# Mutations in a nanobody designed against an Oceanobacillus HPr family protein

The target is an HPr family phosphocarrier protein from Oceanobacillus.

Target sequence: MDKIGSYKIKLNDNMHMKEVLKLHQIASNCSSNIYLYREQMIADTKNLPKLLSFFLTTSADQTFSMIIDGENAEKDHKEITSFLERDTINVLYEADYHINEDESIVI

Starting nanobody (VHH) binder, numbered sequentially along the chain: EVQLVESGGGLVQPGGSLRLSCAASRFYVGMVKTYWVRQAPGKGLEWVSEISEGEGTTKYPDSVKGRFTISRDNAKNTLYLQMNSLRPEDTAVYYCAARGALFTGGKLEPPFDYRGQGTLVTVSS

Computed backbone of the complex, before any changes:
């Protein structure tokens, strides 16, 4: 049984480089895999060039998803949720999924 | 498996109303864009409504605006289409649909459109 978290996000302002680097750092230290997804693009947050490209091409009118694949220790979970509370980030909706490894979901 | 199951179709007289339902599996109706399309006999698919993920912004073509209302119930994970002031030209198979990325076995794939099997609406005297 896999735990999947998903957040639907709209940016209130452009992400600064410092913020992007912080997200990359958080993602790199987590046991889970964190992906950003919008219509044309998927970015693994552990891949810094992809992550930078994702934010450089995302406009304020666009929504995107953050997908967290896997469980995290309490400390790491708190860092992720604290990051999402930034003024630049507006979380529109969030959902959790508990699925078997073979199962498919649409995110 | 990803499923959308439509219900609520039937025979109705002109000027009548119907509410279509769409039960969703393997996604939350609030997390992805969802919409209704219809296919009249001998015609192609026609988009008739959509509701955005998150904020729930709705859109309609002129052909149904003011008569059809899309909505969703996140708790029941169900999409609805309320159809009022029905006309014979509204006769069609109605499909609910969703667009989102498929996640399987730890892999996230580019977005794709998913559609149910449809429910028939016949508007006739």
């Amino acid at each position: 049984m896999d735990k999947i978290g998903s957040y639907k996000i709209k940016l209130n302002d452009n992400m600064h480089m410092k913020e992007v680097l912080k997200l990359h750092q958080i993602a790199s230290n987590c046991s889970s895999n964190i992906y950003l997804y919008r219509e044309q693009m998927i970015a693994d947050t552990k891949n810094l060039p992809k992550l930078l490209s994702f934010f450089l091409t995302t406009s304020a009118d666009q929504t995107f998803s953050m997908i967290i694949d896997g469980e995290n220790a309490e400390k790491d979970h708190k860092e992720i949720t604290s990051f999402l509370e930034r003024d630049t980030i507006n979380v529109l909706y969030e959902a959790d999924y508990h699925i078997n490894e073979d199962e498919s979901i649409v995110i | 498996e990803v499923q959308l199951v439509e219900s609520g179709g039937g025979l109705v007289q002109p000027g009548g109303s119907l509410r279509l339902s769409c039960a969703a599996s393997r996604f939350y109706v609030g997390m992805v864009k969802t919409y209704w399309v219809r296919q009249a006999p001998g015609k192609g698919l026609e988009w008739v409504s959509e509701i955005s993920e998150g904020e729930g912004t709705t859109k309609y073509p002129d052909s149904v605006k003011g008569r059809f209302t899309i909505s969703r119930d996140n708790a029941k994970n169900t999409l609805y289409l309320q159809m009022n002031s029905l006309r014979p030209e509204d006769t069609a198979v109605y499909y609910c649909a969703a667009r989102g990325a498929l996640f399987t076995g730890g892999k996230l794939e580019p977005p794709f459109d998913y559609r149910g099997q449809g429910t028939l609406v016949t508007v006739s005297s």

All structures and binding outcomes here are computed predictions, and none is an experimental measurement.

## CDR3 and neighbouring loops against the target's strands

Trial 1 combines Glu53Ser, Gly100Arg and Leu108Asp, and predicted affinity falls sharply relative to the starting design, which remains the template for further mutations. Originally, Glu53 in CDR2 touches target Lys8 and hydrogen-bonds to target Thr63. In CDR3, Gly100 grazes target Tyr37, Val106 and Ile107, and Leu108 rests on target Tyr37 and Ile42. The variant cannot be placed reliably on the target. Charges beside these largely nonpolar residues may be responsible, but no mutation is isolated.

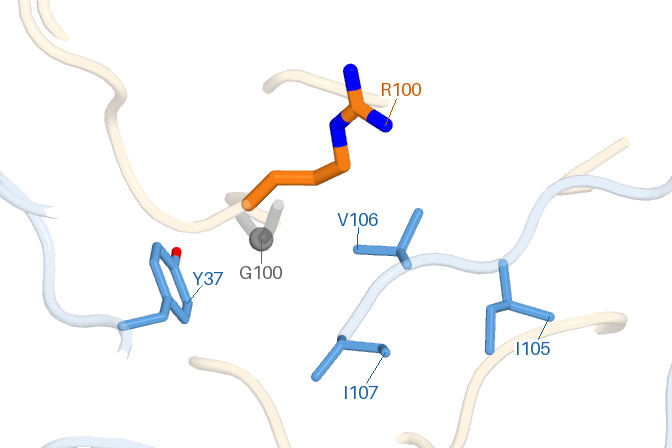
Gly100Arg overlaid on the template's pose, with the old side chain in gray, the new one in orange and target Tyr37, Ile105, Val106 and Ile107 in blue. The close-ups each come from a single predicted structure, whose polar contacts are dashed; the text follows the consensus of the predictions, so the two can differ.

In trial 2, Phe103Thr makes the nanobody far less likely to bind, by the model. This CDR3 phenylalanine nestles among target Ile4, Asp69, Ile99, Ile105 and Ile107, while its backbone hydrogen-bonds to that of target Ile105. With threonine, no dependable binding arrangement emerges. A small polar side chain probably cannot cover the isoleucine-rich surface as an aromatic ring does.

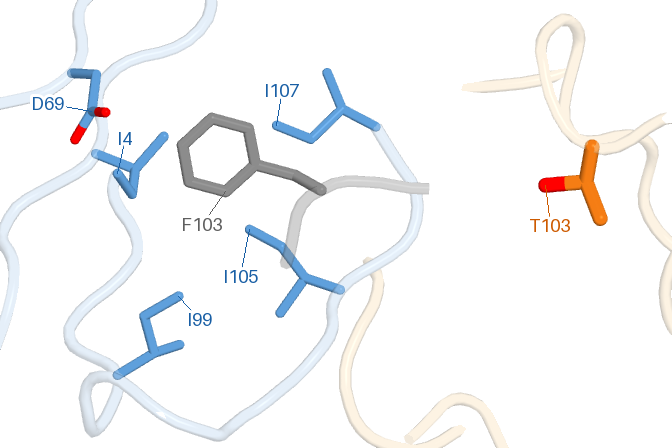
Phe103Thr overlaid on the template's pose, among target Ile4, Asp69, Ile99, Ile105 and Ile107.

Trial 3 introduces Val32Tyr, Glu53Tyr and Leu108Tyr, with a large decrease in predicted affinity. Val32 in CDR1 lies against target Ile107 in the template, and the variant's placement is too uncertain to assign new contacts. The rings may need more room than is available, although this trial alone cannot say which one matters.

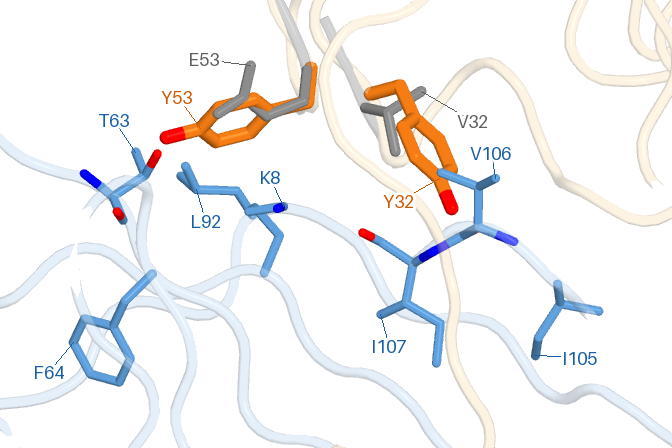
Glu53Tyr and Val32Tyr overlaid on the template's pose, with target residues including Lys8, Thr63 and Ile107.

Trial 4 tests Leu108Tyr alone, and predicted affinity is essentially unchanged, so the template keeps leucine. Tyrosine covers target Tyr37 and Ile42 just as leucine does, though binder Met31 loses contact with target Ser6. This tolerance suggests that the loss in trial 3 involves Val32Tyr, Glu53Tyr or the combination of mutations.

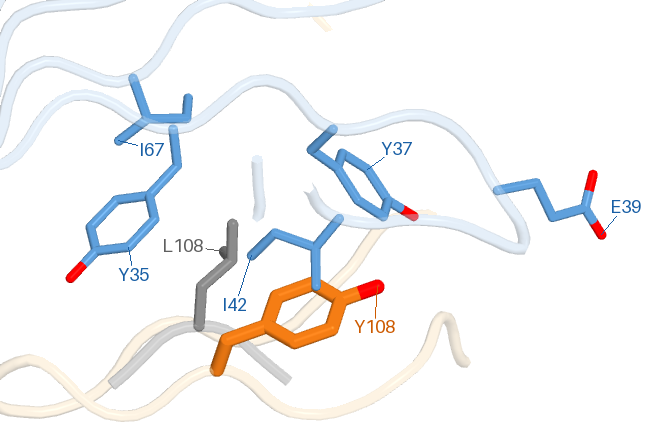
Leu108Tyr beside target Tyr35, Tyr37, Glu39, Ile42 and Ile67.

With Glu55Tyr in trial 5, the model finds binding about as likely as before, and the mutation is not kept. The CDR2 glutamate forms a salt bridge with target Lys10 and touches target Leu92, whereas tyrosine lies against both. Either the new packing compensates or the salt bridge contributes little.

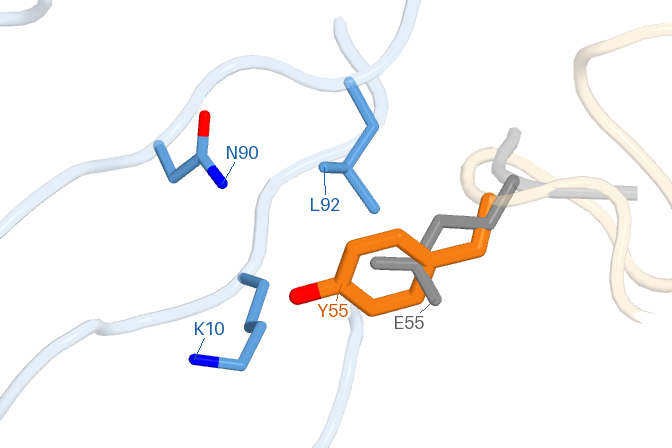
Glu55Tyr beside target Lys10, Asn90 and Leu92.

Trial 6 makes Glu109Tyr in CDR3. Predicted affinity increases, and the variant becomes the template. Glutamate has no consistent target contact, and tyrosine only brushes target Ile42. Binder Pro110 gains packing against that isoleucine and binder Thr104 against target Ser104, while binder Glu55, Asn74 and Leu102 lose packing contacts. The direct contact explains little, so the benefit may come from how the loop settles.

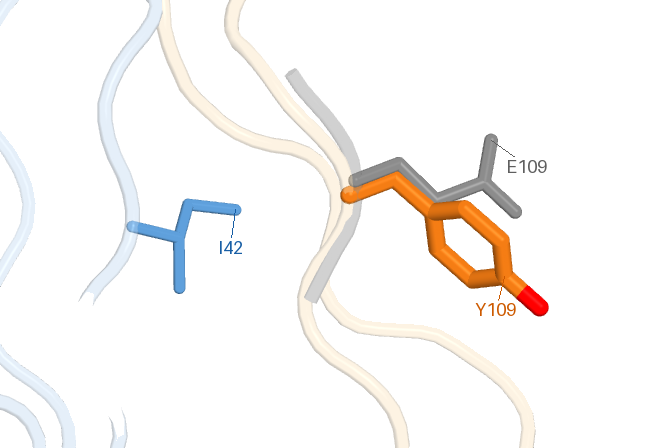
Glu109Tyr near target Ile42.

## CDR1 and CDR2 around target Lys8 and Tyr93

Met31Gln, in trial 7, lowers predicted affinity. In the current template, this CDR1 methionine contacts target Tyr93 and Ala95. Glutamine keeps the first, loses the second, reaches target Ile107 and hydrogen-bonds to target Ser6. That bond may not repay the cost of removing a polar amide from water.

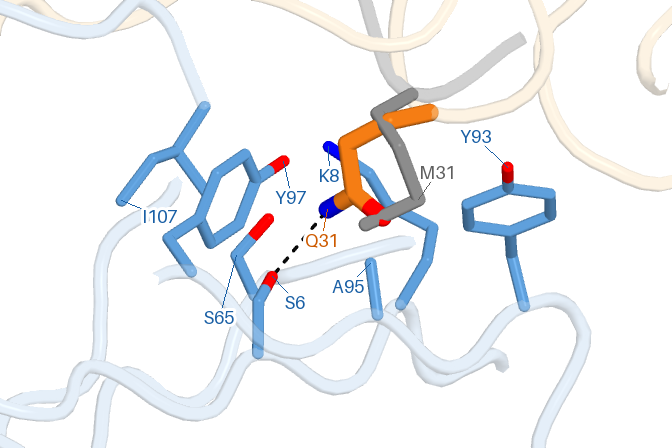
Met31Gln with target residues including Ser6, Tyr93, Ala95 and Ile107.

Trial 8 joins Tyr28Asn, Glu53Pro and Gly105Arg. The model rates this variant more likely to bind, and all three mutations enter the template. Asn28 preserves packing with target Ala95 and Tyr97, exchanging a hydrogen bond to the backbone of target Asp96 for one to target Tyr97. Pro53 still meets target Lys8, and Arg105, like glycine, only skims target Glu101 and Glu103. Binder Arg26, Met31 and Glu55 gain contacts with target Ile105, Tyr7 and Leu92, respectively. Proline may stiffen CDR2 and arginine may complement the acidic target loop, but their contributions cannot be separated from that of Asn28.

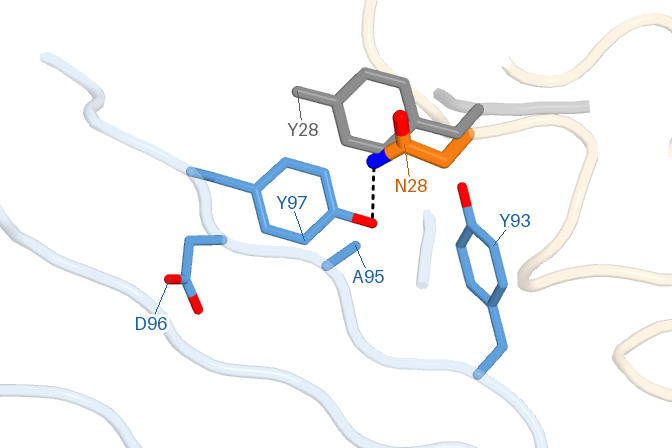
Tyr28Asn beside target Tyr93, Ala95, Asp96 and Tyr97.

In trial 9, Pro53Gln causes a steep drop in predicted affinity. Both residues contact target Lys8, but binder Arg26 loses its packing with target Ile105 and binder Asn28 with target Ala95. The local contact does not explain the drop. Glutamine lacks both proline's rigidity and the original glutamate's negative charge, either of which might help beside the lysine.

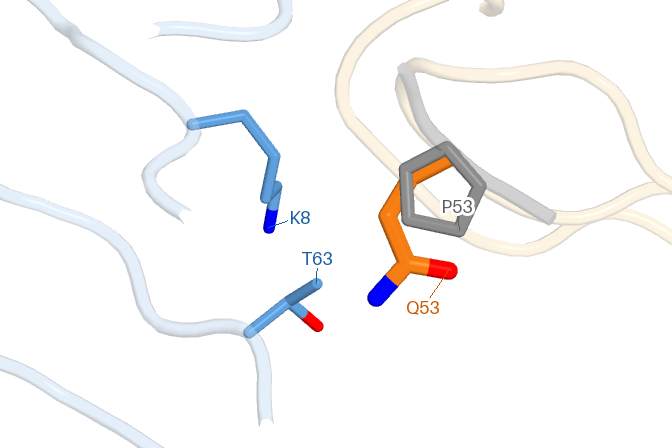
Pro53Gln beside target Lys8 and Thr63.

Trial 10 makes Met31Ile, and binding becomes much less likely in the model. Methionine now spans target Ser6, Tyr7, Lys8, Tyr93 and Ala95, with a hydrogen bond from its backbone to target Lys8. Isoleucine retains only target Tyr93, and binder Asn28 loses its hydrogen bond to target Tyr97. The shorter, branched side chain seems unable to bridge the two strands.

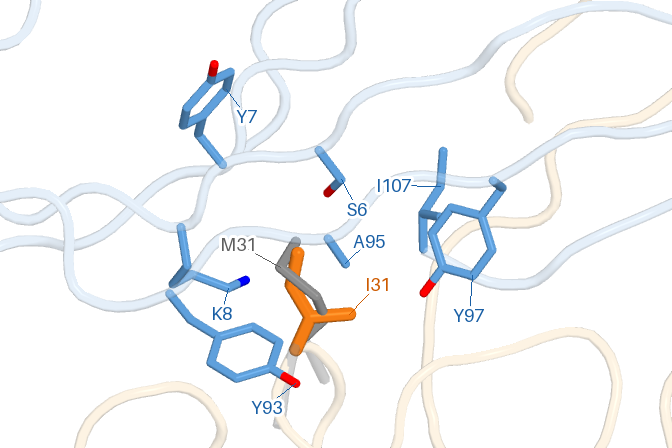
Met31Ile with target residues including Ser6, Tyr7, Lys8, Tyr93 and Ala95.

Met31Tyr, Glu55Trp and Pro110Val come together in trial 11, where predicted affinity decreases greatly. Tyr31 touches target Ala95 and makes a backbone hydrogen bond to target Tyr93, but gives up target Ser6, Tyr7 and Lys8. Trp55 finds no lasting contact to replace the salt bridge, while Val110 stays against target Ile42. The losses at position 31 echo trial 10, though they cannot be singled out as the cause.

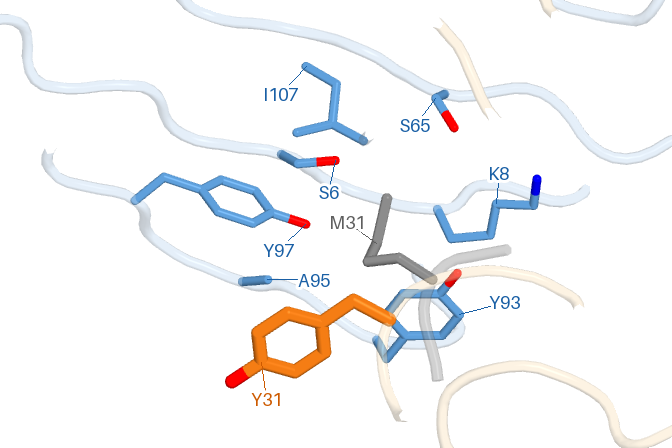
Met31Tyr with target residues including Ser6, Lys8, Tyr93 and Ala95.

## CDR3 beside target Tyr37 and the C-terminal strand

Trial 12 introduces Gly100Leu, which the model judges far less likely to bind. Glycine sits just within reach of target Tyr37, Val106 and Ile107, and the leucine variant has no reliable placement. As with arginine in trial 1, there may be no room for a large side chain, or the loop may need a backbone shape that glycine adopts most easily.

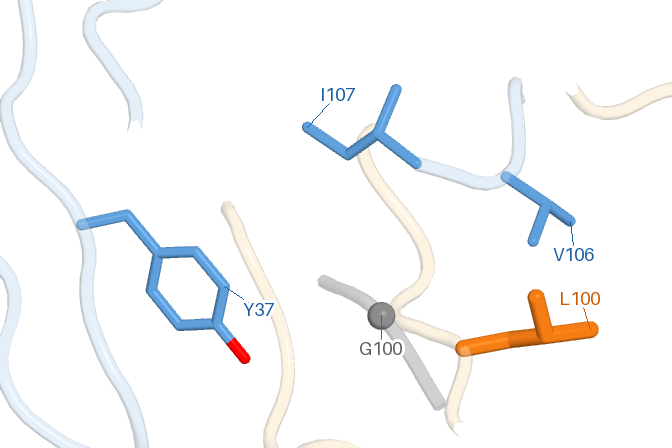
Gly100Leu beside target Tyr37, Val106 and Ile107.

Thr104His in trial 13 leaves predicted affinity about level, and threonine stays. Histidine preserves the packing and hydrogen bond with target Ser104, touches target Asp102 and hydrogen-bonds to the backbone of target Glu103. Binder Arg105 also gains a salt bridge with target Asp102, while binder Arg26 and Pro110 lose packing. The added polar contacts may be offset by those losses or by competition with water.

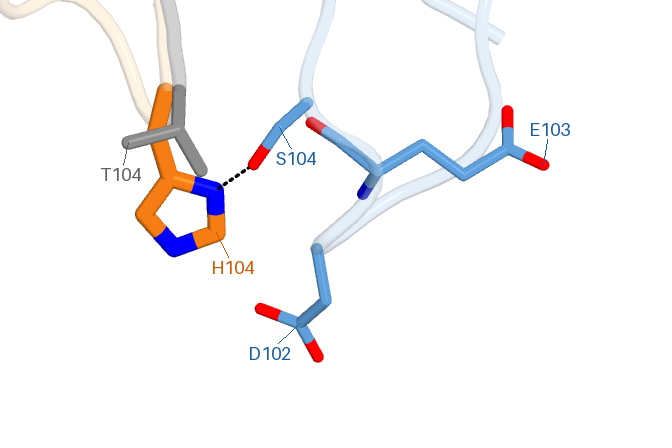
Thr104His beside target Asp102, Glu103 and Ser104.

In trial 14, Leu108Val decreases predicted affinity. Valine keeps leucine's contacts with target Tyr37 and Ile42 and adds target Ile107. However, binder Thr104 loses its hydrogen bond to target Ser104, and binder Pro110 and Arg26 lose packing. Since tyrosine is tolerated here, valine may be too short to reach this patch without shifting CDR3.

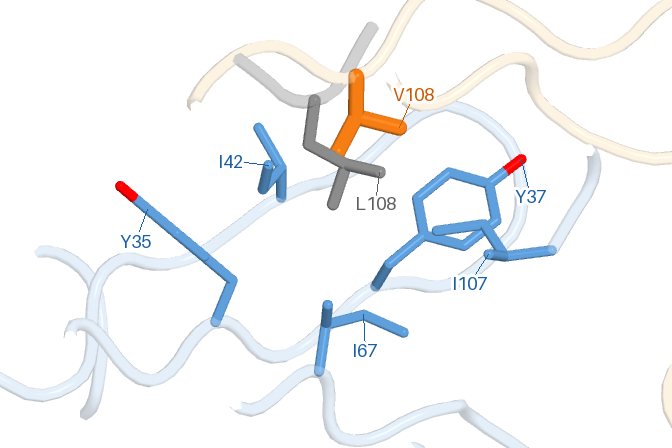
Leu108Val beside target Tyr35, Tyr37, Ile42, Ile67 and Ile107.

## CDR1 along target Tyr93, Tyr97 and Val106

Trial 15 combines Asn28Met, Glu55Gly and Thr104Ser, with no appreciable change in predicted affinity, and none is adopted. Met28 lies against target Ala95 and Tyr97 without asparagine's hydrogen bond, Gly55 forfeits the salt bridge to target Lys10, and binder Ser104 keeps the hydrogen bond to target Ser104. The lost interactions appear dispensable, unless opposing effects cancel.

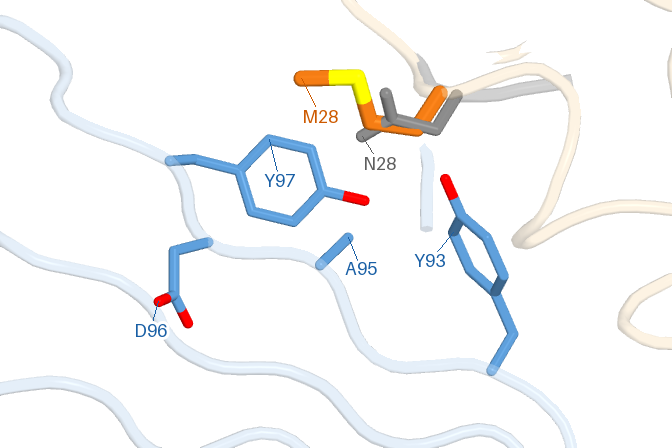
Asn28Met beside target Tyr93, Ala95, Asp96 and Tyr97.

Gly30Ala, in trial 16, makes binding less likely by the model. Alanine rests on target Tyr93, which glycine scarcely reaches, but binder Asn74 in the framework loses its contact with that ring. Binder Arg26 and Asn28 also lose packing. Even a methyl group may be enough to displace CDR1.

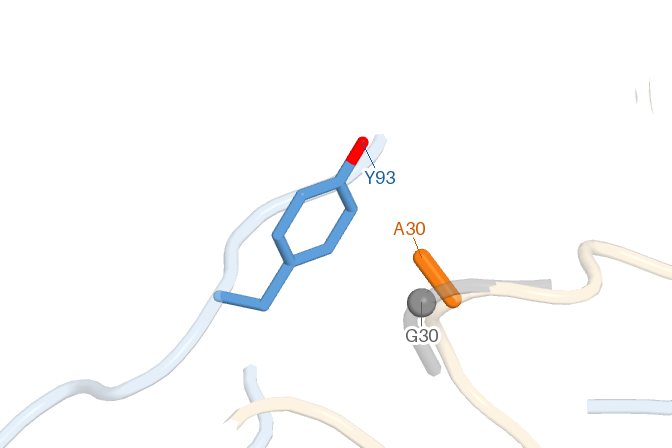
Gly30Ala beside target Tyr93.

Trial 17 makes Phe27Met, which raises predicted affinity and is carried into the template. Both side chains lie against target Val106, and the only contact gained is between binder Phe103 and target Ile107. Flexible methionine may let the target's terminal strand fit better between CDR1 and CDR3, though the contacts offer limited evidence.

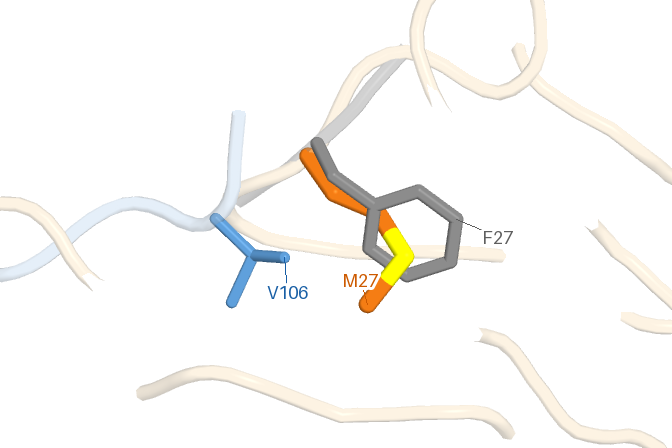
Phe27Met beside target Val106.

With Met31Leu in trial 18, predicted affinity declines. Leucine keeps target Ser6, Tyr93 and Ala95 and adds target Tyr97, but loses target Tyr7 and Lys8, including the backbone hydrogen bond. Hydrophobicity alone therefore seems insufficient. Of the residues tried here, only methionine is at once long, unbranched and nonpolar.

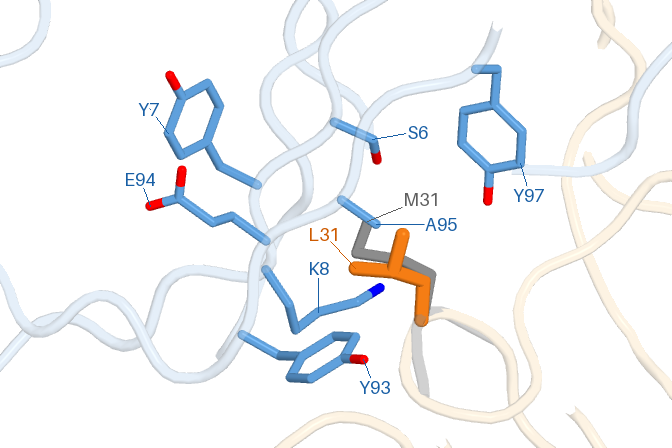
Met31Leu with target residues including Ser6, Tyr7, Lys8, Tyr93, Ala95 and Tyr97.

## The whole interface

The best design is the template from trial 17, carrying Phe27Met, Tyr28Asn, Glu53Pro, Gly105Arg and Glu109Tyr. By the model, it is far more likely to bind than the starting design, and its interface is predicted with moderate confidence.

Final sequence: EVQLVESGGGLVQPGGSLRLSCAASRMNVGMVKTYWVRQAPGKGLEWVSEISPGEGTTKYPDSVKGRFTISRDNAKNTLYLQMNSLRPEDTAVYYCAARGALFTRGKLYPPFDYRGQGTLVTVSS

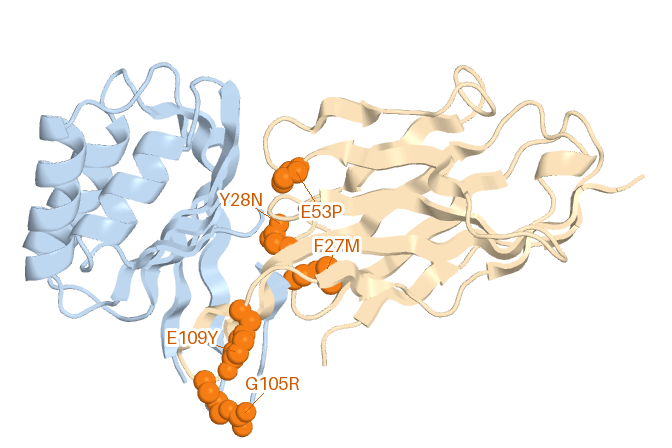
The final complex, with the target in pale blue, the binder in pale orange and side chains that differ from the start as orange spheres.

The predictions favor a binder that pairs with the target's C-terminal strand, through the backbones of binder Arg26, Ala101 and Phe103, and covers the nonpolar surfaces nearby. In CDR3, they favor the large ring of Phe103 against the target's isoleucines, glycine at 100, and leucine or tyrosine at 108 over target Tyr37 and Ile42. Tyrosine is preferred to glutamate at 109. In CDR1, they favor flexible methionines at 27 and 31, the latter bridging two target strands, and glycine at 30. In CDR2, proline at 53 is strongly preferred to glutamine.

Binder positions 28, 55 and 104 appear more permissive, and extra polar contacts at 104 bring no predicted gain. The predictions disfavor a small polar residue at 103, added bulk at 30 or 100, shortening 108 to valine, and polar or branched replacements for Met31.